# A nanobody interface on a Tir chaperone family protein

The binder covered a mostly helical surface of a Tir chaperone family protein from *Pandoraea terrae*. Nonpolar side chains from the helices, a loop and a strand formed its middle, with histidines and acidic residues around the rim.

Target sequence: MESTMHDLTSFHWVVNDLLRHVGFPTQTFAPDQEVVSLEVEDHFLLHFGSIDPTAWFMLAEMVNPVENLNAIDALRHNHMRAERWHPIIAINAEDKLFCWLKLSVQEHDLASLAEAFGALIATTEHMLDLSRAHPFPTPLSPT

Starting nanobody: EVQLVESGGGVVQPGGSLRLSCVASRILSDETVMAWYRQTPGNQRDWLATIVSDRLKNYADSVKGRFTVSRDNAKNTVYLQMNSLRPEDTALYYCRDLNTLYWGQGTLVTVSS

In silico complex, binder last:
């Protein structure tokens, strides 16, 4: 088994293809870079990461620990549904809410990737709205 | 098949404003990712703005601060508000559904004194 080969070229290409498609600046990767992270205007962090040679993830993580998350509502969201893209809501060891999807490295259909990204963001923002009492740091709109 | 119909183009003076509309034939949802482009004769279509959500919008540097993308899912419509228009903004403007890769037919904006 060639388990020490870290060919991340396909992962890097797919991430940059998606980023370009949805209007984010593309990234310059070191050959061994397995994770890239982007801040979305102090709302949350976006992470794209390689899991193994065949799989990668998209992840949106809240900046601050969750204070008002109803765990029952999160579990109801995670219920199996027929939608093609169904981001999973979870809490990490630092009590930060995140939503994530696992994708195949072989997935290079831009329409499908954009749909997955849209679903990730929509799920994350619904959870932000449900936590409503604690706005995360956001850029102030000019008044 | 998805159809996108742009409207709201026209002739305006420099410094003027226009609001473009893009009506989709399919239901737009919170998961839909939409974008605006423009094209001058002999050139490729230039990306202008993407709306992923009401809180996540991306803009090209050339239009940031002057153009605002928004949407109304109840009307299956995406908008491009264009302020402080300049002669170089003269172009055919297209919306695109990034989840399906379909394009609209375009609406012409002419900025001329």
């Amino acid at each position: 088994m060639e388990s020490t080969m870290h060919d991340l070229t396909s992962f890097h290409w797919v991430v940059n293809d998606l980023l370009r498609h949805v209007g984010f600046p593309t990234q310059t990767f070191a050959p061994d870079q397995e994770v890239v992270s982007l801040e979305v205007e102090d709302h949350f962090l976006l992470h794209f990461g390689s899991i193994d040679p065949t799989a990668w993830f998209m992840l949106a993580e809240m900046v601050n620990p969750v204070e008002n998350l109803n765990a029952i509502d999160a579990l109801r969201h995670n219920h199996m549904r027929a939608e093609r893209w169904h981001p999973i809501i979870a809490i990490n060891a630092e009590d930060k809410l995140f939503c994530w999807l696992k994708l195949s490295v072989q997935e290079h259909d831009l329409a499908s990737l954009a749909e997955a990204f849209g679903a990730l963001i929509a799920t994350t923002e619904h959870m932000l709205d449900l936590s409503r009492a604690h706005p995360f740091p956001t850029p102030l709109s000019p008044t | 098949e998805v159809q996108l119909v742009e409207s709201g183009g026209g002739v305006v003076q420099p410094g003027g404003s226009l609001r473009l509309s893009c009506v989709a034939s399919r239901i737009l949802s919170d998961e839909t990712v939409m974008a605006w482009y423009r094209q001058t004769p002999g050139n490729q279509r230039d990306w202008l703005a993407t709306i992923v959500s009401d809180r996540l919008k991306n803009y090209a540097d050339s239009v940031k601060g002057r153009f605002t993308v928004s949407r109304d899912n109840a009307k299956n419509t995406v908008y491009l508000q264009m302020n402080s228009l300049r002669p170089e903004d003269t172009a055919l403007y297209y919306c695109r559904d990034l989840n399906t890769l379909y394009w609209g037919q375009g609406t012409l904006v002419t900025v001329s004194s």

Residues were numbered sequentially along each chain, without an antibody numbering scheme. All structures and changes in binding came from computation, not experiment. Each mutant was made from the best design so far and compared with it.

## CDR1 and CDR2 along the target helix

Val52→Tyr was predicted to be very harmful. The binder's valine had packed against target Phe117 and Ile121, and the mutant had no reliable binding pose. A large aromatic ring probably could not fit there.

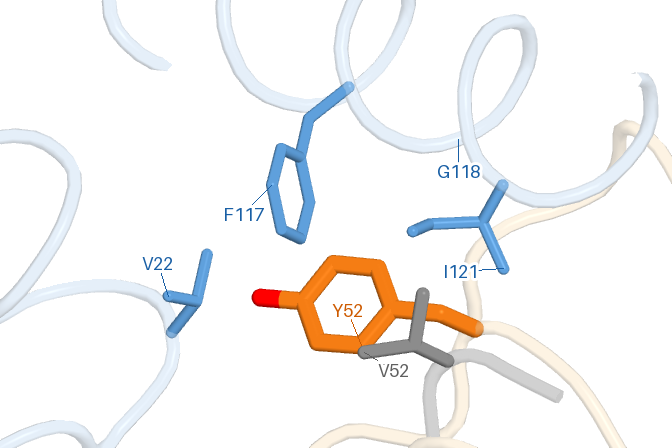
Val52→Tyr near target Val22, Phe117, Gly118 and Ile121, with the old side chain gray, the new one orange and target residues blue. Each close-up shows one of several predicted models, with close polar atoms joined by dashes; the discussion ignores those that don't recur across predictions.

Val33→Ile was predicted to be helpful, and this mutant became the best design so far. Valine had only grazed target Val22, Ala114 and Gly118, whereas isoleucine packed against them and reached Phe117. Its extra carbon plausibly filled a nonpolar gap. Binder Arg55 also lost its salt bridge to target Asp129 and gained a backbone hydrogen bond with Glu125.

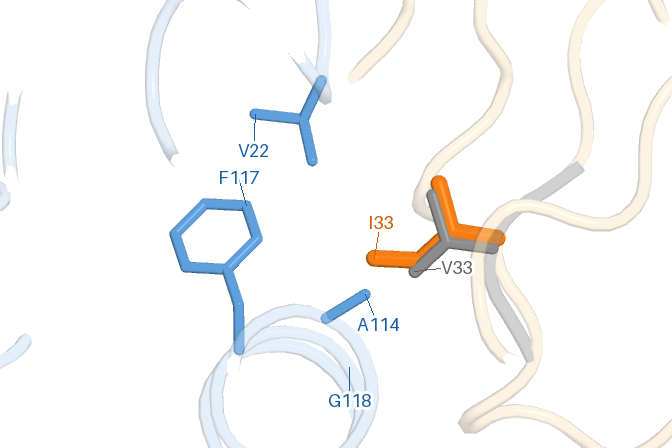
Val33→Ile with target Val22, Ala114, Phe117 and Gly118.

For Ser53→Ala, the predicted effect was severely harmful. Serine had hydrogen-bonded to target Glu125, and without its hydroxyl no dependable pose emerged. That bond may have helped anchor CDR2.

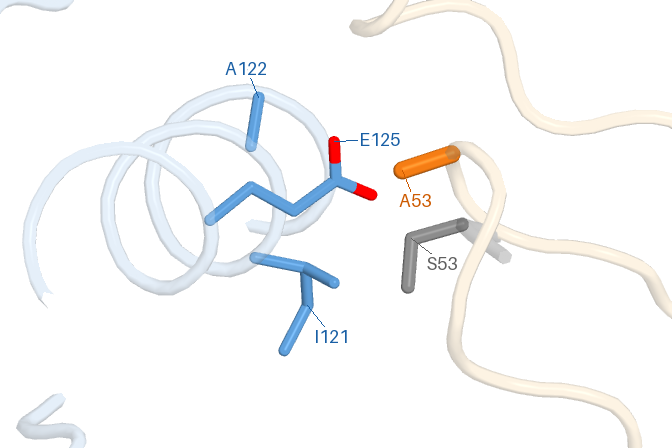
Ser53→Ala with target Ile121, Ala122 and Glu125.

## The polar rim

Arg55→His was predicted to be harmless but no improvement. Histidine kept the packing on target His43, Glu125 and Leu128, along with the backbone hydrogen bond. A hydrogen bond replaced the salt bridge to Glu125, and the close approach of like charges at target Arg132 disappeared, so loss and relief may have cancelled.

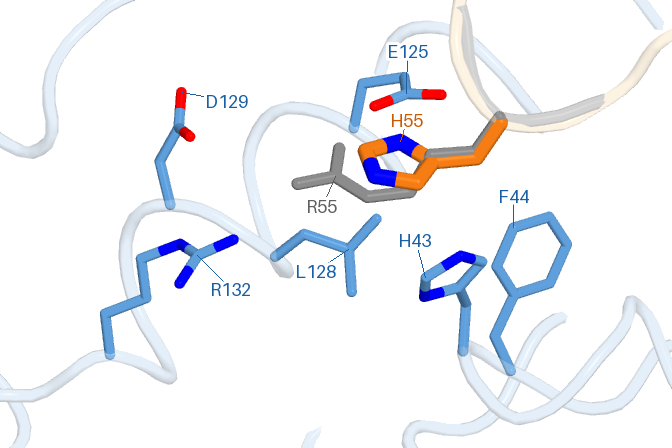
Arg55→His with target His43, Glu125, Leu128, Asp129 and Arg132.

In CDR3, Asn99→Gln left predicted binding essentially unchanged and was not retained. The longer amide kept its contact with target Glu115, packed on Ala114 and hydrogen-bonded to that residue's backbone. These additions brought no evident benefit.

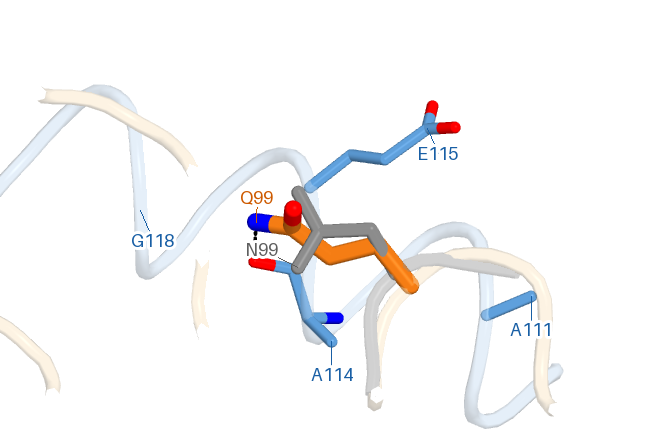
Asn99→Gln with target Ala111, Ala114, Glu115 and Gly118.

## The nonpolar patch and its margins

Glu31→Asn + Leu56→Val + Asn58→Ser was predicted to be harmful. Binder residue 31 stayed on target Gly118 and Ala119, while residue 58 moved its hydrogen bond from the backbone of Val22 to that of Gly23. Leu56 had packed on target Phe24, Val40, Phe117 and Ile121; valine lost Val40 and Phe117, though it gained Phe44. Poorer filling of this patch was a plausible cause, but no edit was isolated.

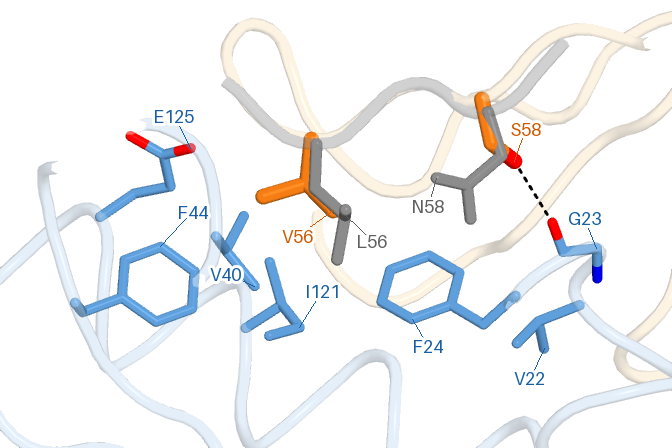
Leu56→Val + Asn58→Ser with target Val22, Gly23, Phe24, Val40, Phe44 and Ile121.

The prediction for Val52→Gln + Leu98→Arg + Leu101→Phe was strongly harmful, and no credible pose was found. The original side chains had rested on target Phe117 and Ile121, on His21, and on Ala111, respectively. Added polarity or bulk at any of these sites could have been responsible.

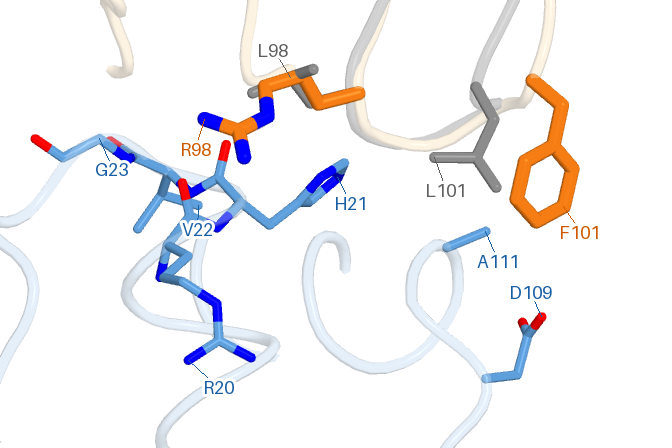
Leu98→Arg + Leu101→Phe, laid onto the earlier design's pose, with target His21, Val22, Asp109 and Ala111.

Asp30→Asn + Asp54→Ser + Leu56→Phe was predicted to be very harmful. Phenylalanine kept leucine's partners, and binder residues 30 and 54 only skimmed the target before and after. Binder Asn58 lost its packing on target Gly23, while Thr50 gained a hydrogen bond to the Val22 backbone. These small shifts did not explain so large a loss.

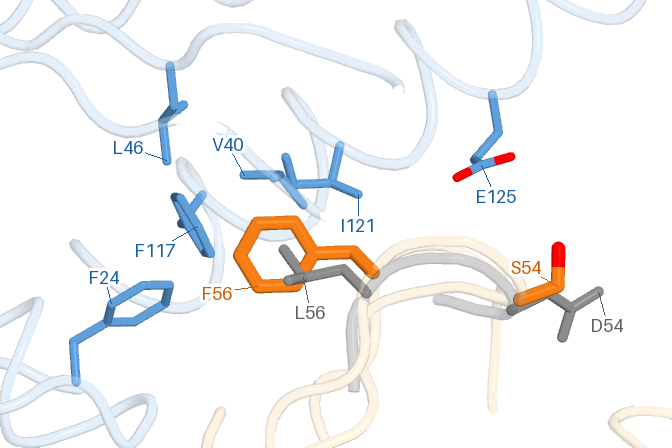
Leu56→Phe + Asp54→Ser with target Phe24, Val40, Leu46, Phe117, Ile121 and Glu125.

A very harmful effect was predicted for Asp30→Thr + Leu56→Gln + Leu101→His. Residue 30 remained peripheral, and His101 added a hydrogen bond to target Asp109. Gln56 kept only target Phe24, however, and binder Ile33 lost Val22 and Phe117. A polar amide probably suited the patch poorly, although the other edits may have contributed.

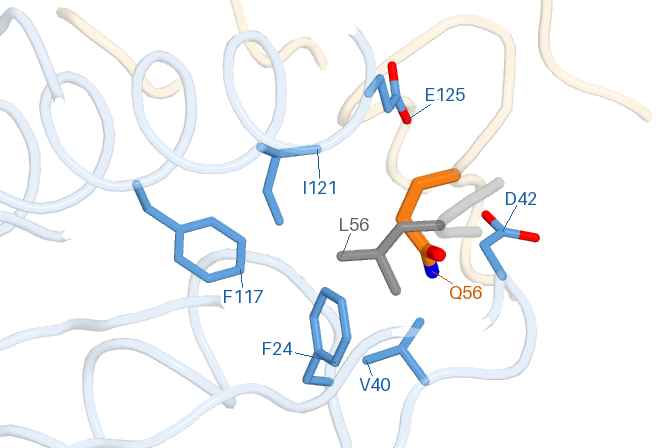
Leu56→Gln with target Phe24, Val40, Phe117 and Ile121.

Asp54→Gln + Leu56→Phe + Asn99→Gln was predicted to be harmless, with no gain to carry forward. Phe56 now also reached target Phe44 and Leu46, Gln54 still only brushed Glu125, and Gln99 again bonded to the Ala114 backbone. Phenylalanine could therefore be accommodated, and its earlier poor showing seemed to depend on the accompanying edits.

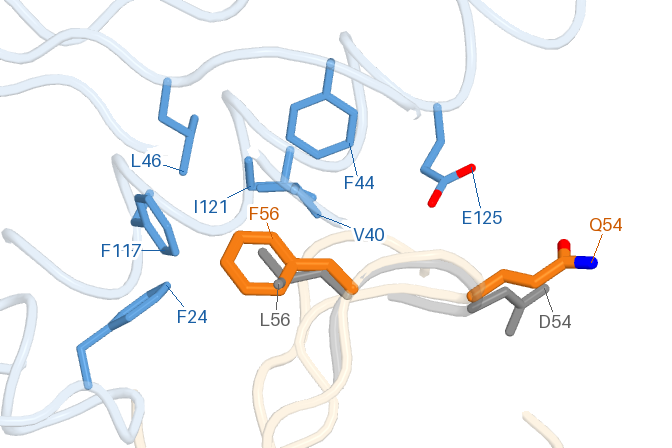
Leu56→Phe + Asp54→Gln with target Phe24, Val40, Phe44, Leu46, Phe117, Ile121 and Glu125.

Asp54→Arg + Asn58→Leu + Leu101→Ile made little predicted difference and was set aside. Unlike aspartate, Arg54 formed salt bridges with target Glu125 and Asp129, though exposed ion pairs often yield little in water. Leu58 traded asparagine's hydrogen bond for packing across target Val22, Gly23 and Phe24, and binder Thr50 bonded to the Val22 backbone instead. Ile101 stayed on target Ala111.

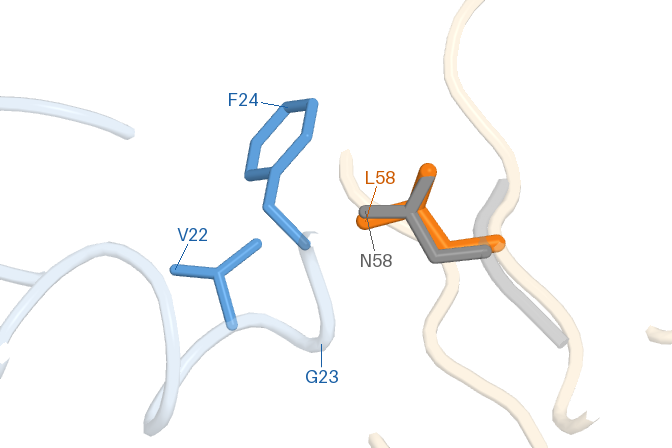
Asn58→Leu with target Val22, Gly23 and Phe24.

Leu56→Pro was predicted to be extremely harmful, leaving no trustworthy pose. Proline lacks leucine's reach toward target Phe24, Val40, Phe117 and Ile121, and may also have distorted the CDR2 backbone.

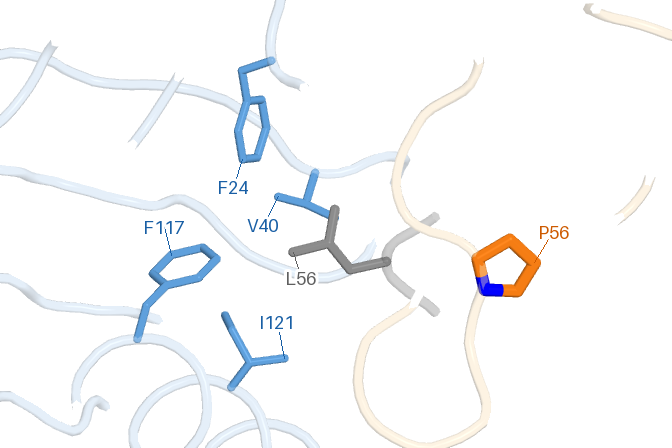
Leu56→Pro, laid onto the earlier design's pose, with target Phe24, Val40, Phe117 and Ile121.

## Around target His21 to Phe24

Asn58→His + Leu98→Asp + Leu101→Lys was predicted to be very harmful, and the binder could not be placed reliably. Asn58 had bonded to the backbone of target Val22, while the leucines had covered His21 and Ala111. Charges at those CDR3 sites may have been costly to bury, but the edits were not separated.

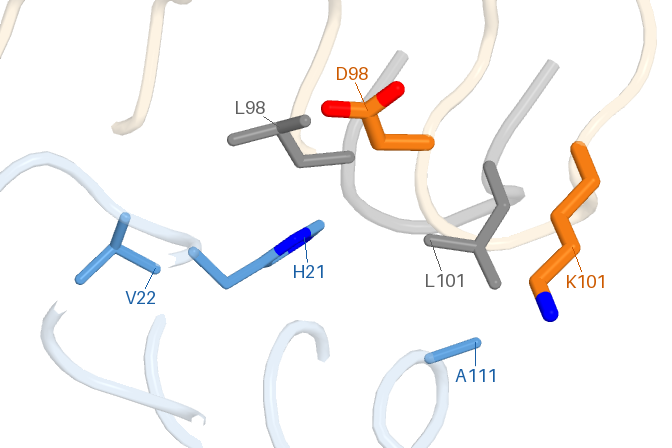
Leu98→Asp + Leu101→Lys with target His21, Val22 and Ala111.

Asn58→Met was harmless by prediction, and the best design so far stayed in place. Like leucine, methionine lay across target Val22, Gly23 and Phe24, while binder Thr50 bonded to the Val22 backbone. Asparagine's own hydrogen bond thus appeared replaceable.

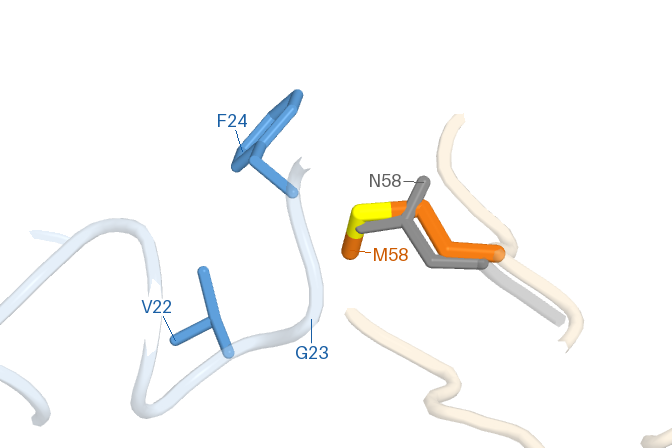
Asn58→Met with target Val22, Gly23 and Phe24.

## Across the CDR loops

Arg55→Pro was predicted to be highly harmful and gave no convincing pose. Arginine had packed on target His43, Glu125 and Leu128 and made a backbone hydrogen bond with Glu125. Because histidine had been tolerated, lost charge was an unlikely explanation; lost packing or proline's constrained backbone fitted better.

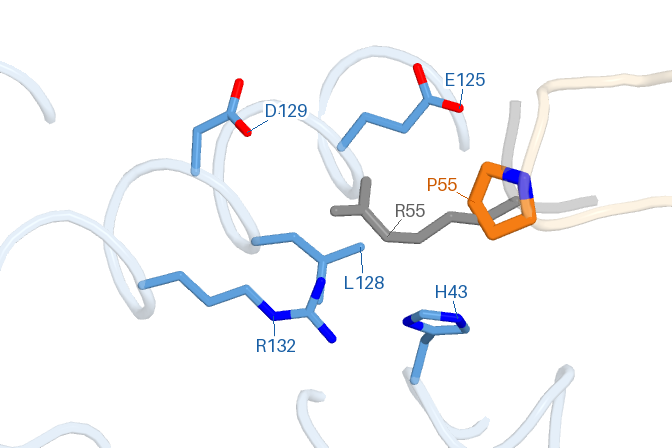
Arg55→Pro with target His43, Glu125, Leu128, Asp129 and Arg132.

Leu56→Gln + Leu98→Ile + Asn99→Asp had a very harmful predicted effect, with no well-defined pose. It put an amide at the nonpolar patch, changed the branching against target His21 and introduced an acid where asparagine had touched Glu115. Any of these could have contributed.

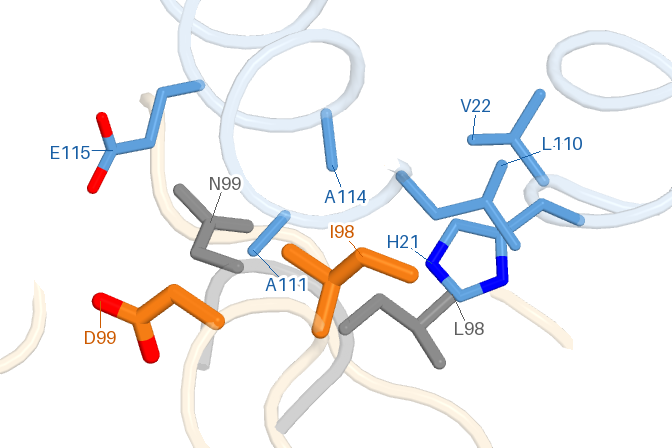
Leu98→Ile + Asn99→Asp, laid onto the earlier design's pose, with target His21, Val22, Ala111, Ala114 and Glu115.

Val52→Asp + Asp54→Tyr + Leu101→Glu was predicted to be severely harmful, and the pose was uncertain. Acids replaced the side chains that had packed on target Phe117, Ile121 and Ala111, a likely mismatch with those nonpolar surfaces. Residue 54 had hardly met the target, and tyrosine's effect there remained unknown.

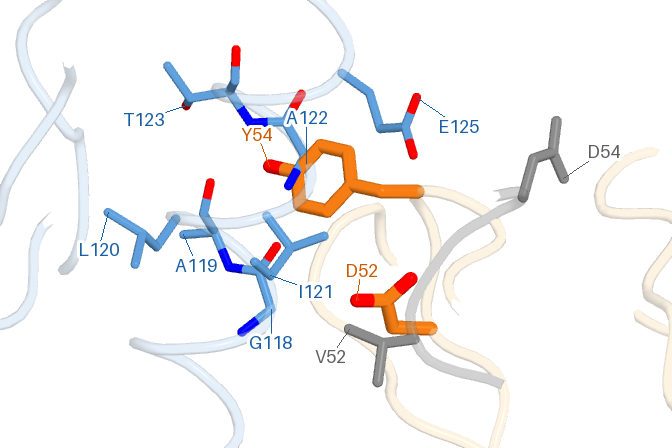
Asp54→Tyr + Val52→Asp, laid onto the earlier design's pose, with target Gly118, Ile121, Ala122 and Glu125.

Glu31→Ala + Asn58→Leu + Asn99→Gln was predicted to be helpful and became the best design so far. Glutamate had packed on target Gly118 and Ala119, which alanine only brushed. Leu58 covered target Val22, Gly23 and Phe24, Gln99 bonded to the Ala114 backbone, and binder Thr50 bonded to the Val22 backbone, although Ile33 lost Val22 and Ala114. Removing an acid from a nonpolar surface may have helped, but Ala31 was never tested alone, and the other edits had earlier appeared only in neutral mutants. The gain could be credited only to the combination.

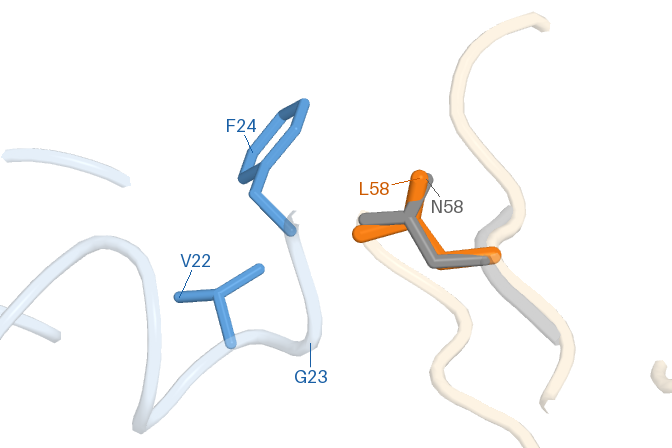
Asn58→Leu with target Val22, Gly23 and Phe24.

## What the target wants from a binder

The best design overall carried Glu31→Ala + Val33→Ile + Asn58→Leu + Asn99→Gln. It had a confidently modelled interface and was predicted to bind far better than the starting nanobody.

Final sequence: EVQLVESGGGVVQPGGSLRLSCVASRILSDATIMAWYRQTPGNQRDWLATIVSDRLKLYADSVKGRFTVSRDNAKNTVYLQMNSLRPEDTALYYCRDLQTLYWGQGTLVTVSS

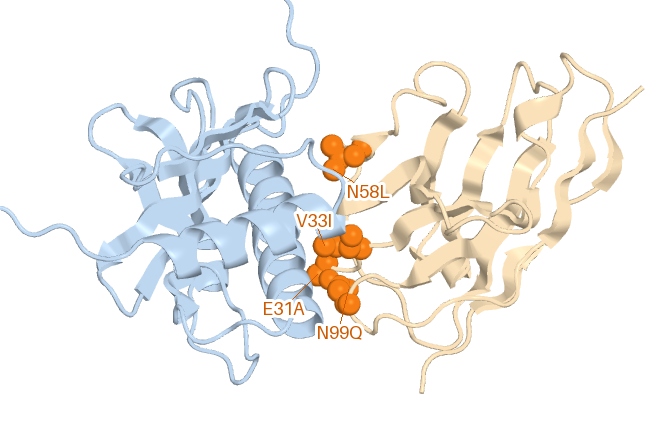
The whole final complex, with the target pale blue, the binder pale orange and side chains that differ from the start as orange spheres.

The predictions favored an interface carried mainly by CDR2. They preferred a compact nonpolar residue at binder position 52, against target Phe117 and Ile121, and leucine at 56 to span Phe24, Val40, Phe117 and Ile121, with phenylalanine tolerated in one context. At target Glu125, they favored the hydroxyl of binder Ser53 and either arginine or histidine at 55.

Around this core, isoleucine was favored over valine at binder position 33. Position 58 accepted asparagine, leucine or methionine, and 99 accepted either amide, with Leu58 and Gln99 part of a gain only alongside Ala31. Aliphatic residues at 98 and 101 remained the safer choice over target His21 and Ala111, though the evidence came only from combined edits.

The predictions argued against tyrosine at 52, alanine at 53 and proline at 55 or 56. Less directly, they disfavored polar or charged side chains at 52, 56, 98 and 101. Extra hydrogen bonds or salt bridges at the rim did not by themselves ensure better predicted binding.